User: Which surface does this 68-residue minibinder cover on its target, a carrier domain-containing protein from Pseudomonadota?

Target: MTGTRVINLLVKIGLPPDLLHSAESDWQLRTDLGLSSAETLHLQVQLEQLGCTGFNLWDTHDYSLQELETMITAPEENAHSALGRSEVNHG

Starting binder: SNPLIKRINSLKEKFAYFHRITGRERARWRAALLGRPDLTEEEIDAIIEKDYRNFQRILESIVKEELN

Modelled complex:
């Protein structure tokens, strides 16, 4: 469950790999990782560049690694709803 | 453009509030995780101030990039 994509982003931002090796999926950015405010901004920007735009890491909710991984996965799942529909039945 | 700049300035205000409410706690926790639970209040203050300046720099960089 370690969320390889989220971990890669956190390494890119500059979090120490030793800390990240210990992290579990339910760790929260503020409470468990102690994410700094600049790191939080950096992460937000990286996530938005991946297409994840419906969230704000600065609100009162302390996001977990699992939530971030879900957000990274979800933005590219739109095609299933757009599958061809039959025309409206005229009756 | 201008709506982006307004959003960025709003984020700066939210960041200042967020930083003030939780920034010290987060900095102290991170230091402890890295084996430095002994940092003084002054050292924690310095970390927090540096972090705030880094936040401003990153935000300005984003605005510059988006306006180009």
């Amino acid at each position: 469950m370690t969320g390889t994509r989220v971990i890669n982003l956190l390494v890119k931002i500059g979090l120490p790999p030793d800390l990240l090796h210990s992290a579990e999926s339910d760790w929260q950015l503020r409470t468990d990782l102690g994410l700094s405010s600049a790191e939080t901004l950096h992460l937000q920007v990286q996530l938005e560049q991946l297409g994840c735009t419906g969230f704000n890491l600065w609100d009162t909710h302390d996001y977990s690694l699992q939530e971030l991984e879900t957000m990274i996965t979800a933005p590219e799942e739109n095609a299933h709803s757009a599958l061809g529909r039959s025309e409206v039945n005229h009756g | 453009s201008n709506p982006l700049i307004k959003r960025i300035n709003s984020l700066k205000e939210k960041f200042a509030y967020f930083h003030r409410i939780t920034g010290r706690e987060r900095a102290r926790w991170r230091a402890a995780l890295l084996g430095r639970p002994d940092l003084t209040e002054e050292e924690i203050d310095a970390i927090i101030e540096k972090d705030y300046r880094n936040f401003q720099r990153i935000l300005e960089s984003i605005v510059k990039e988006e306006l180009n």

Expert: Its two helices cover the target's loop at R30 to S36, the following helix through E48, and nearby hydrophobic residues P16, L19 and W58. All structures and binding effects here are computed, not measured.

User: Does the binder substitution F15K make a better or worse binder?

Expert: A far worse one, by prediction. F15 rests against target S37, and the lysine variant cannot be placed reliably. A charge probably suits this spot poorly.

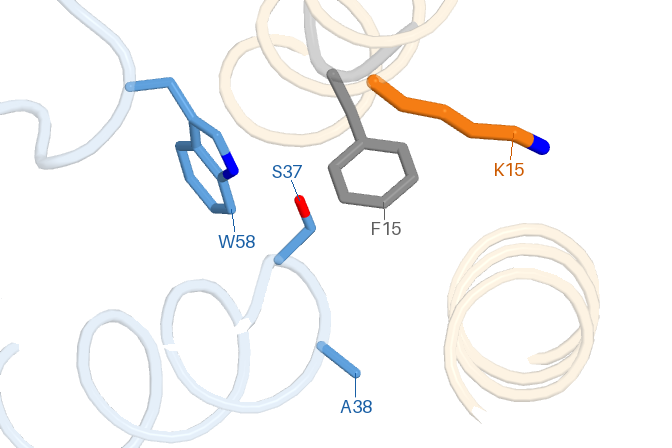
F15K beside target S37, A38 and W58, with the old side chain gray, the new orange and target residues blue. Throughout, dashed lines are the polar contacts of just the one model drawn; only those that persist from model to model count as bonds in the text.

User: Does F18Y+L33R weaken the hold?

Expert: No, the predicted hold is firmer, making this the current lead. Binder Y18 keeps target R30 and W58 but loses S37, while binder R33 keeps target L19 but loses L33. Binder R30 gains target P16, and binder W29 loses a hydrogen bond. These contacts don't explain the gain, and neither substitution can take sole credit.

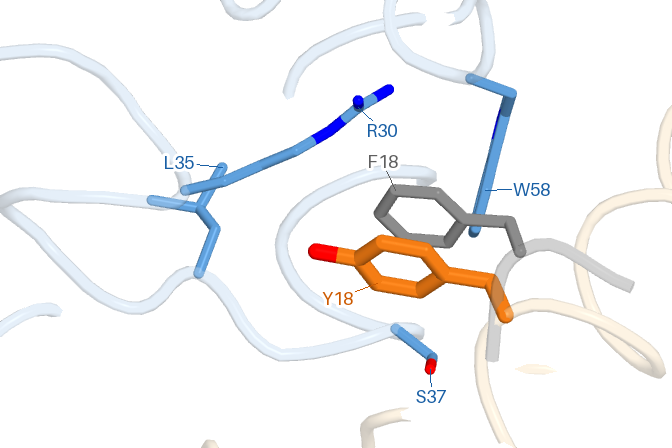
F18Y with target R30, L35, S37 and W58.

User: Where does R7K+D38R land relative to the current lead?

Expert: Below it in the predictions. Binder R7's salt bridge to target E48 disappears, perhaps because lysine is shorter. Binder loop position 38 makes no lasting contact either way, but may share the blame.

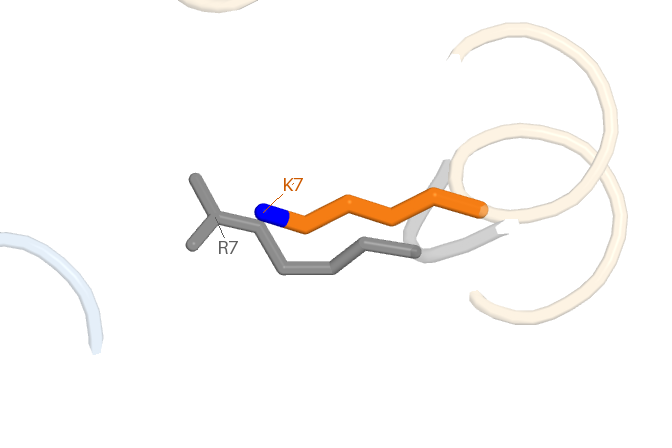
R7K, with no target residue close enough to draw.

User: Is R26D better or worse?

Expert: Far worse, as modelled. Binder R26 lies against target R30, and with aspartate no dependable binding arrangement emerges. An acid might seem suited to a neighboring arginine, but apparently cannot replace the long side chain.

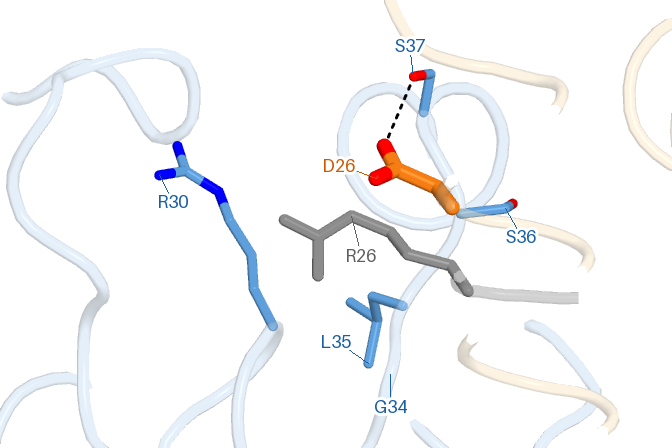
R26D with target R30 and G34 to S37.

User: Does L11P loosen the hold?

Expert: Yes, the predicted hold weakens. Binder L11 touches target W58, and proline loses that contact. Lacking a backbone NH, proline probably also disturbs the first helix.

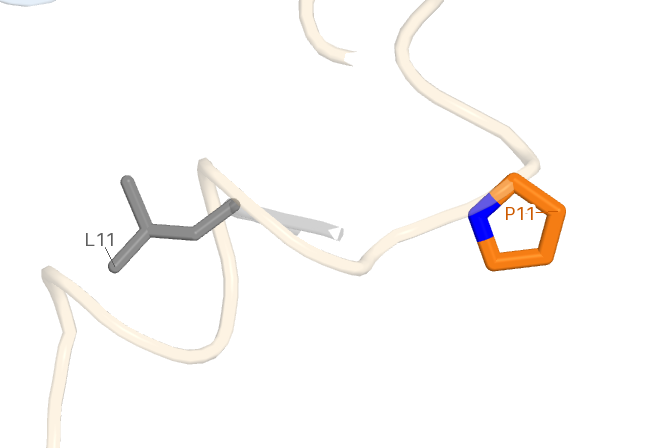
L11P, with no target residue within drawing range.

User: Where does R26Q+R30V land?

Expert: Far below the lead, with no reliable complex predicted. Binder R26 meets target R30. Binder R30 touches target P16 and L19, hydrogen-bonds to the L33 and G34 backbone, and pairs with E39. Valine cannot supply those polar interactions, though this round doesn't separate the two losses.

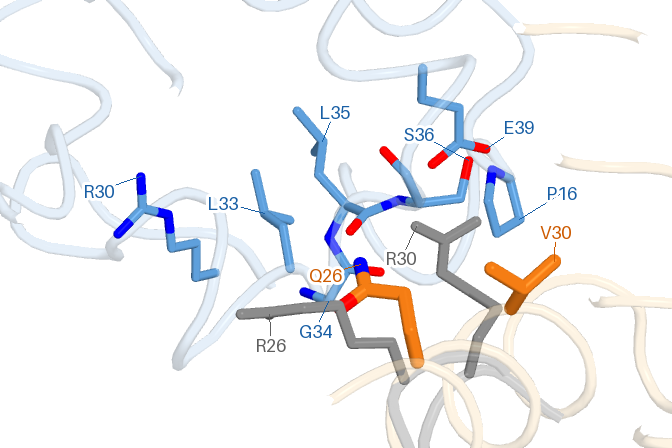
R26Q+R30V with target P16, R30, L33 to S36 and E39.

User: Does D51E help or hurt?

Expert: It greatly hurts predicted binding. D51, on the binder's second helix, hydrogen-bonds to target S36 and the backbone of S37 and A38, while glutamate merely touches S36. Aspartate seems sized to cap the exposed NH groups where that target helix begins.

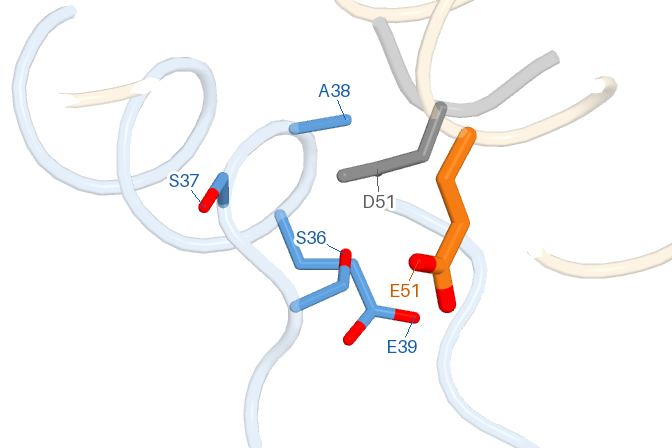
D51E with target S36 to E39.

User: Does R33N reduce the hold?

Expert: Yes, the computed hold drops. Both side chains touch target L19, which binder W29 now reaches too. Arginine's length or charge may matter, but the contacts don't settle it.

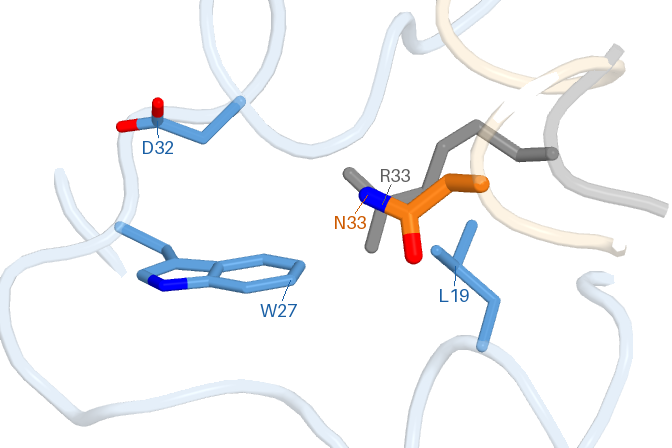
R33N with target L19, W27 and D32.

User: Where does L34Y rank?

Expert: Below the lead, by prediction. Tyrosine keeps leucine's contact with target P16 and adds L19. However, binder R30 loses target P16 and its bond to the L33 backbone, and binder F55 loses target W58. The larger ring may displace its neighbors.

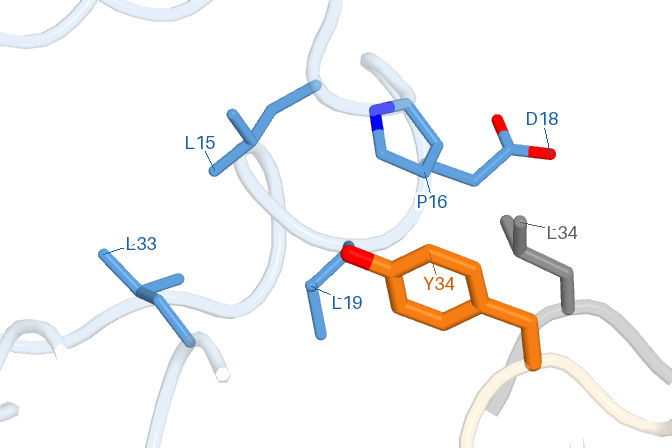
L34Y with target L15, P16, D18, L19 and L33.

User: Does W29I make a better or worse binder?

Expert: A far better one in the predictions, and it becomes the lead. Tryptophan only grazes target T31 and D32, whereas isoleucine settles against both and G34, suggesting that a compact side chain fits this loop better. Binder K14 gains a salt bridge to target D59, and binder Y18 a hydrogen bond to target T40, although binder R30 and D51 shed some contacts.

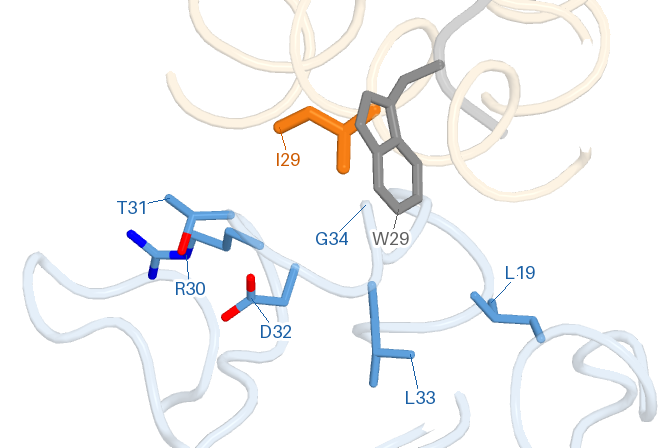
W29I with target L19 and R30 to G34.

User: Does H19T weaken the hold?

Expert: No, the modelled hold tightens, and this becomes the lead. Threonine keeps histidine's hydrogen bond to target S37 with less bulk, perhaps letting the helix resettle. Binder L11 now touches target L41, and binder Y18 switches its hydrogen bond from target T40 to R30, while binder K14 loses its salt bridge.

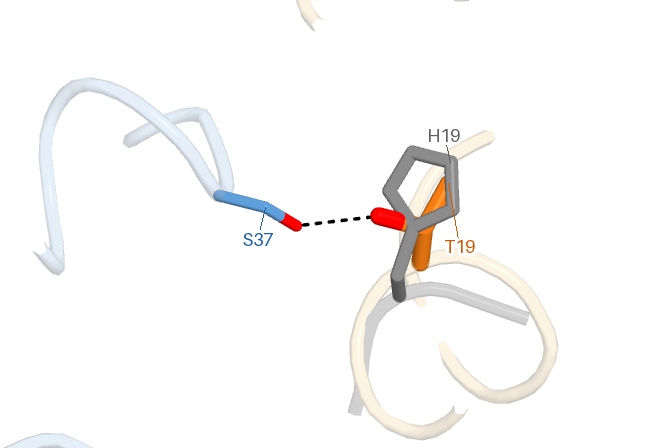
H19T with target S37.

User: Where does I5L land?

Expert: About level in the predictions, so the lead keeps I5. Neither side chain, early in the first helix, steadily touches the target.

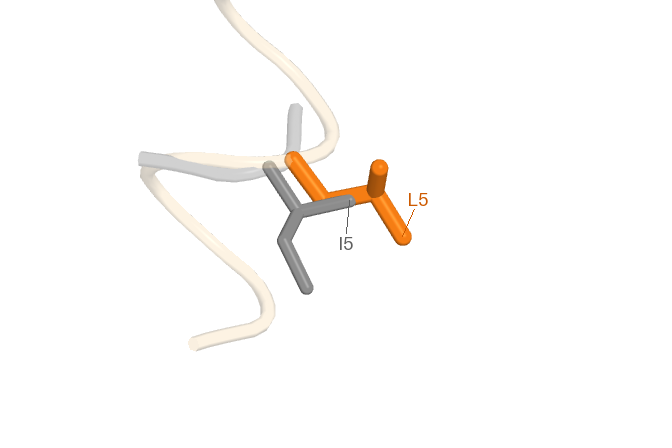
I5L, with no target residue near enough to show.

User: Is I29V+R33Y better or worse?

Expert: Far worse, as computed. Valine keeps target G34 but loses T31 and D32. In the lead, binder R33 touches target L19 and W27 and engages D32 through a salt bridge and a backbone hydrogen bond. Tyrosine instead bonds to the target backbone at D18 and L19. Both substitutions abandon D32, a plausible shared cause.

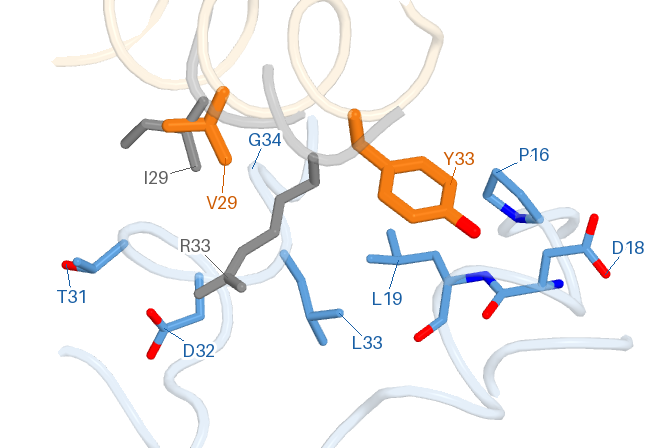
I29V+R33Y with target P16, D18, L19 and T31 to G34.

User: Does R26E reduce the hold?

Expert: Yes, the predicted hold falls sharply, leaving no trustworthy placement. Binder R26 now touches target R30 and G34 and hydrogen-bonds to S37 and the L35 backbone. Glutamate, like aspartate, reverses the charge and cannot donate such bonds, which may explain why extra length is no remedy.

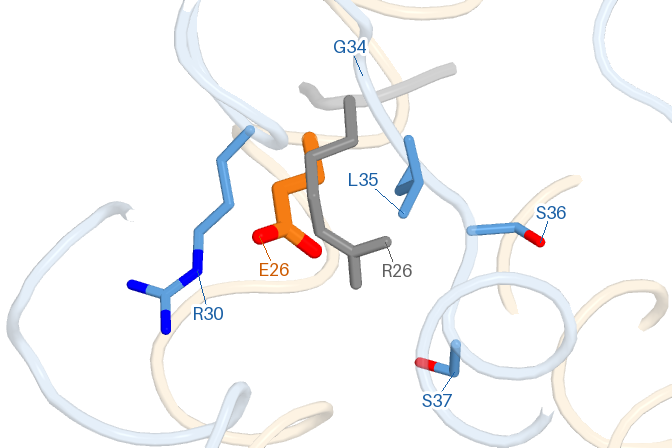
R26E with target R30 and G34 to S37.

User: Where does L11A+L34A stand?

Expert: Far below the lead, by prediction. Binder position 11 trades target L41 for W58, while position 34 loses target P16 and L19. Binder R30 also loses target L19. Reduced hydrophobic coverage is a likely cause, though each alanine's share is unknown.

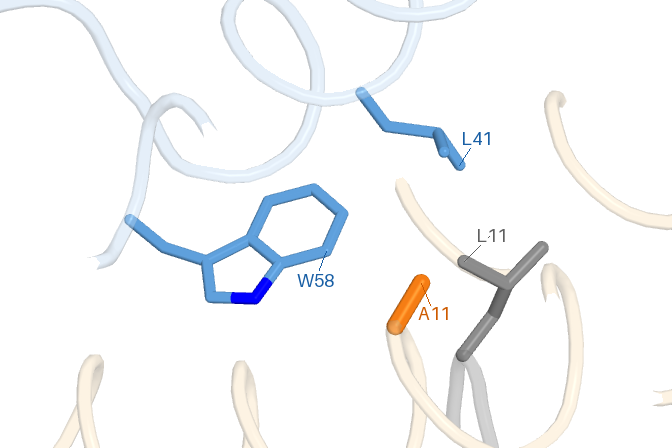
L11A with target L41 and W58.

User: On this lead, does D51E help or hurt?

Expert: Predicted binding is again far worse. Glutamate keeps hydrogen bonds to target S36 and the A38 backbone, but loses the one to S37. Its extra carbon probably spoils the cap's geometry.

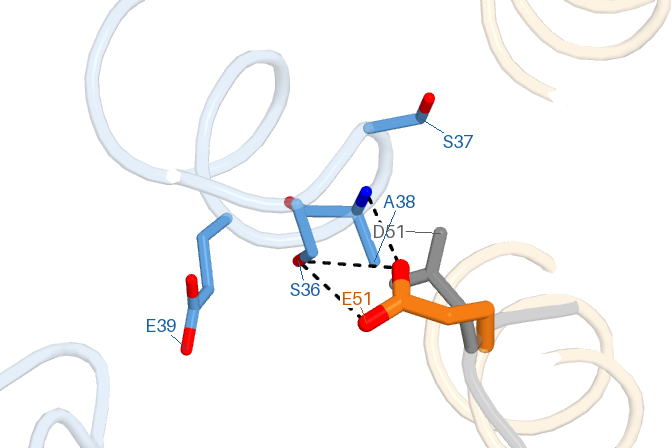
D51E beside target S36, S37, A38 and E39.

User: Does R26L+R30K loosen the hold?

Expert: Yes, the expected hold is weaker. Leucine still touches target R30 and G34, and lysine still pairs with target E39, but the arginines' hydrogen bonds to target L33, L35 and S37 vanish. Bulk and charge alone seem insufficient, though neither substitution is isolated.

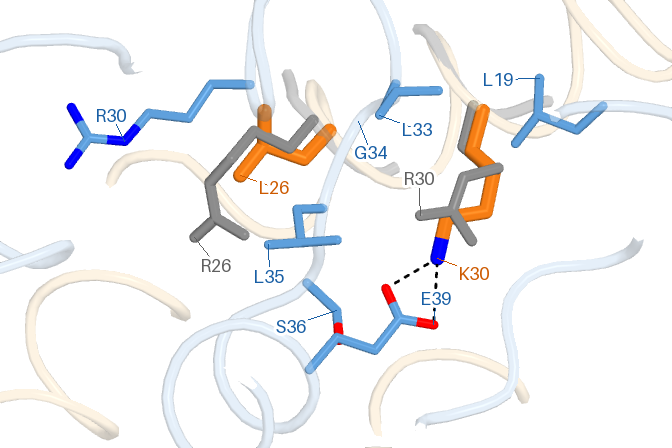
R26L+R30K with target L19, R30, L33 to S36 and E39.

User: Which design is best overall?

Expert: The one carrying F18Y+H19T+W29I+L33R. Its interface is confidently modelled, and it is predicted to bind far better than the start.

Sequence: SNPLIKRINSLKEKFAYYTRITGRERARIRAARLGRPDLTEEEIDAIIEKDYRNFQRILESIVKEELN

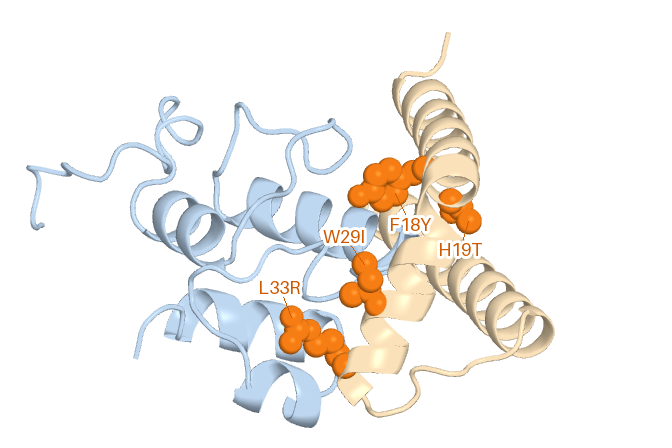
The whole complex, with the target pale blue, the binder pale orange and side chains differing from the start as orange spheres.

User: What does this target want from a binder?

Expert: The predictions favor hydrogen bonds to its exposed backbone: binder arginines at 26 and 30 along the loop, the latter also pairing with target E39, and aspartate at 51 capping the helix. They favor compact isoleucine at 29, threonine at 19 facing target S37, and arginine at 33 reaching target D32.

Around these, they favor aromatics at binder positions 15 and 18, leucines at 11 and 34, and possibly arginine at 7. Binder F55 and I58 cover target L41 but go untested.

In the binder, they disfavor acids at 26, glutamate at 51, lysine at 15, proline at 11, asparagine at 33, bulky rings at 29 or 34, and trimming both leucines to alanine.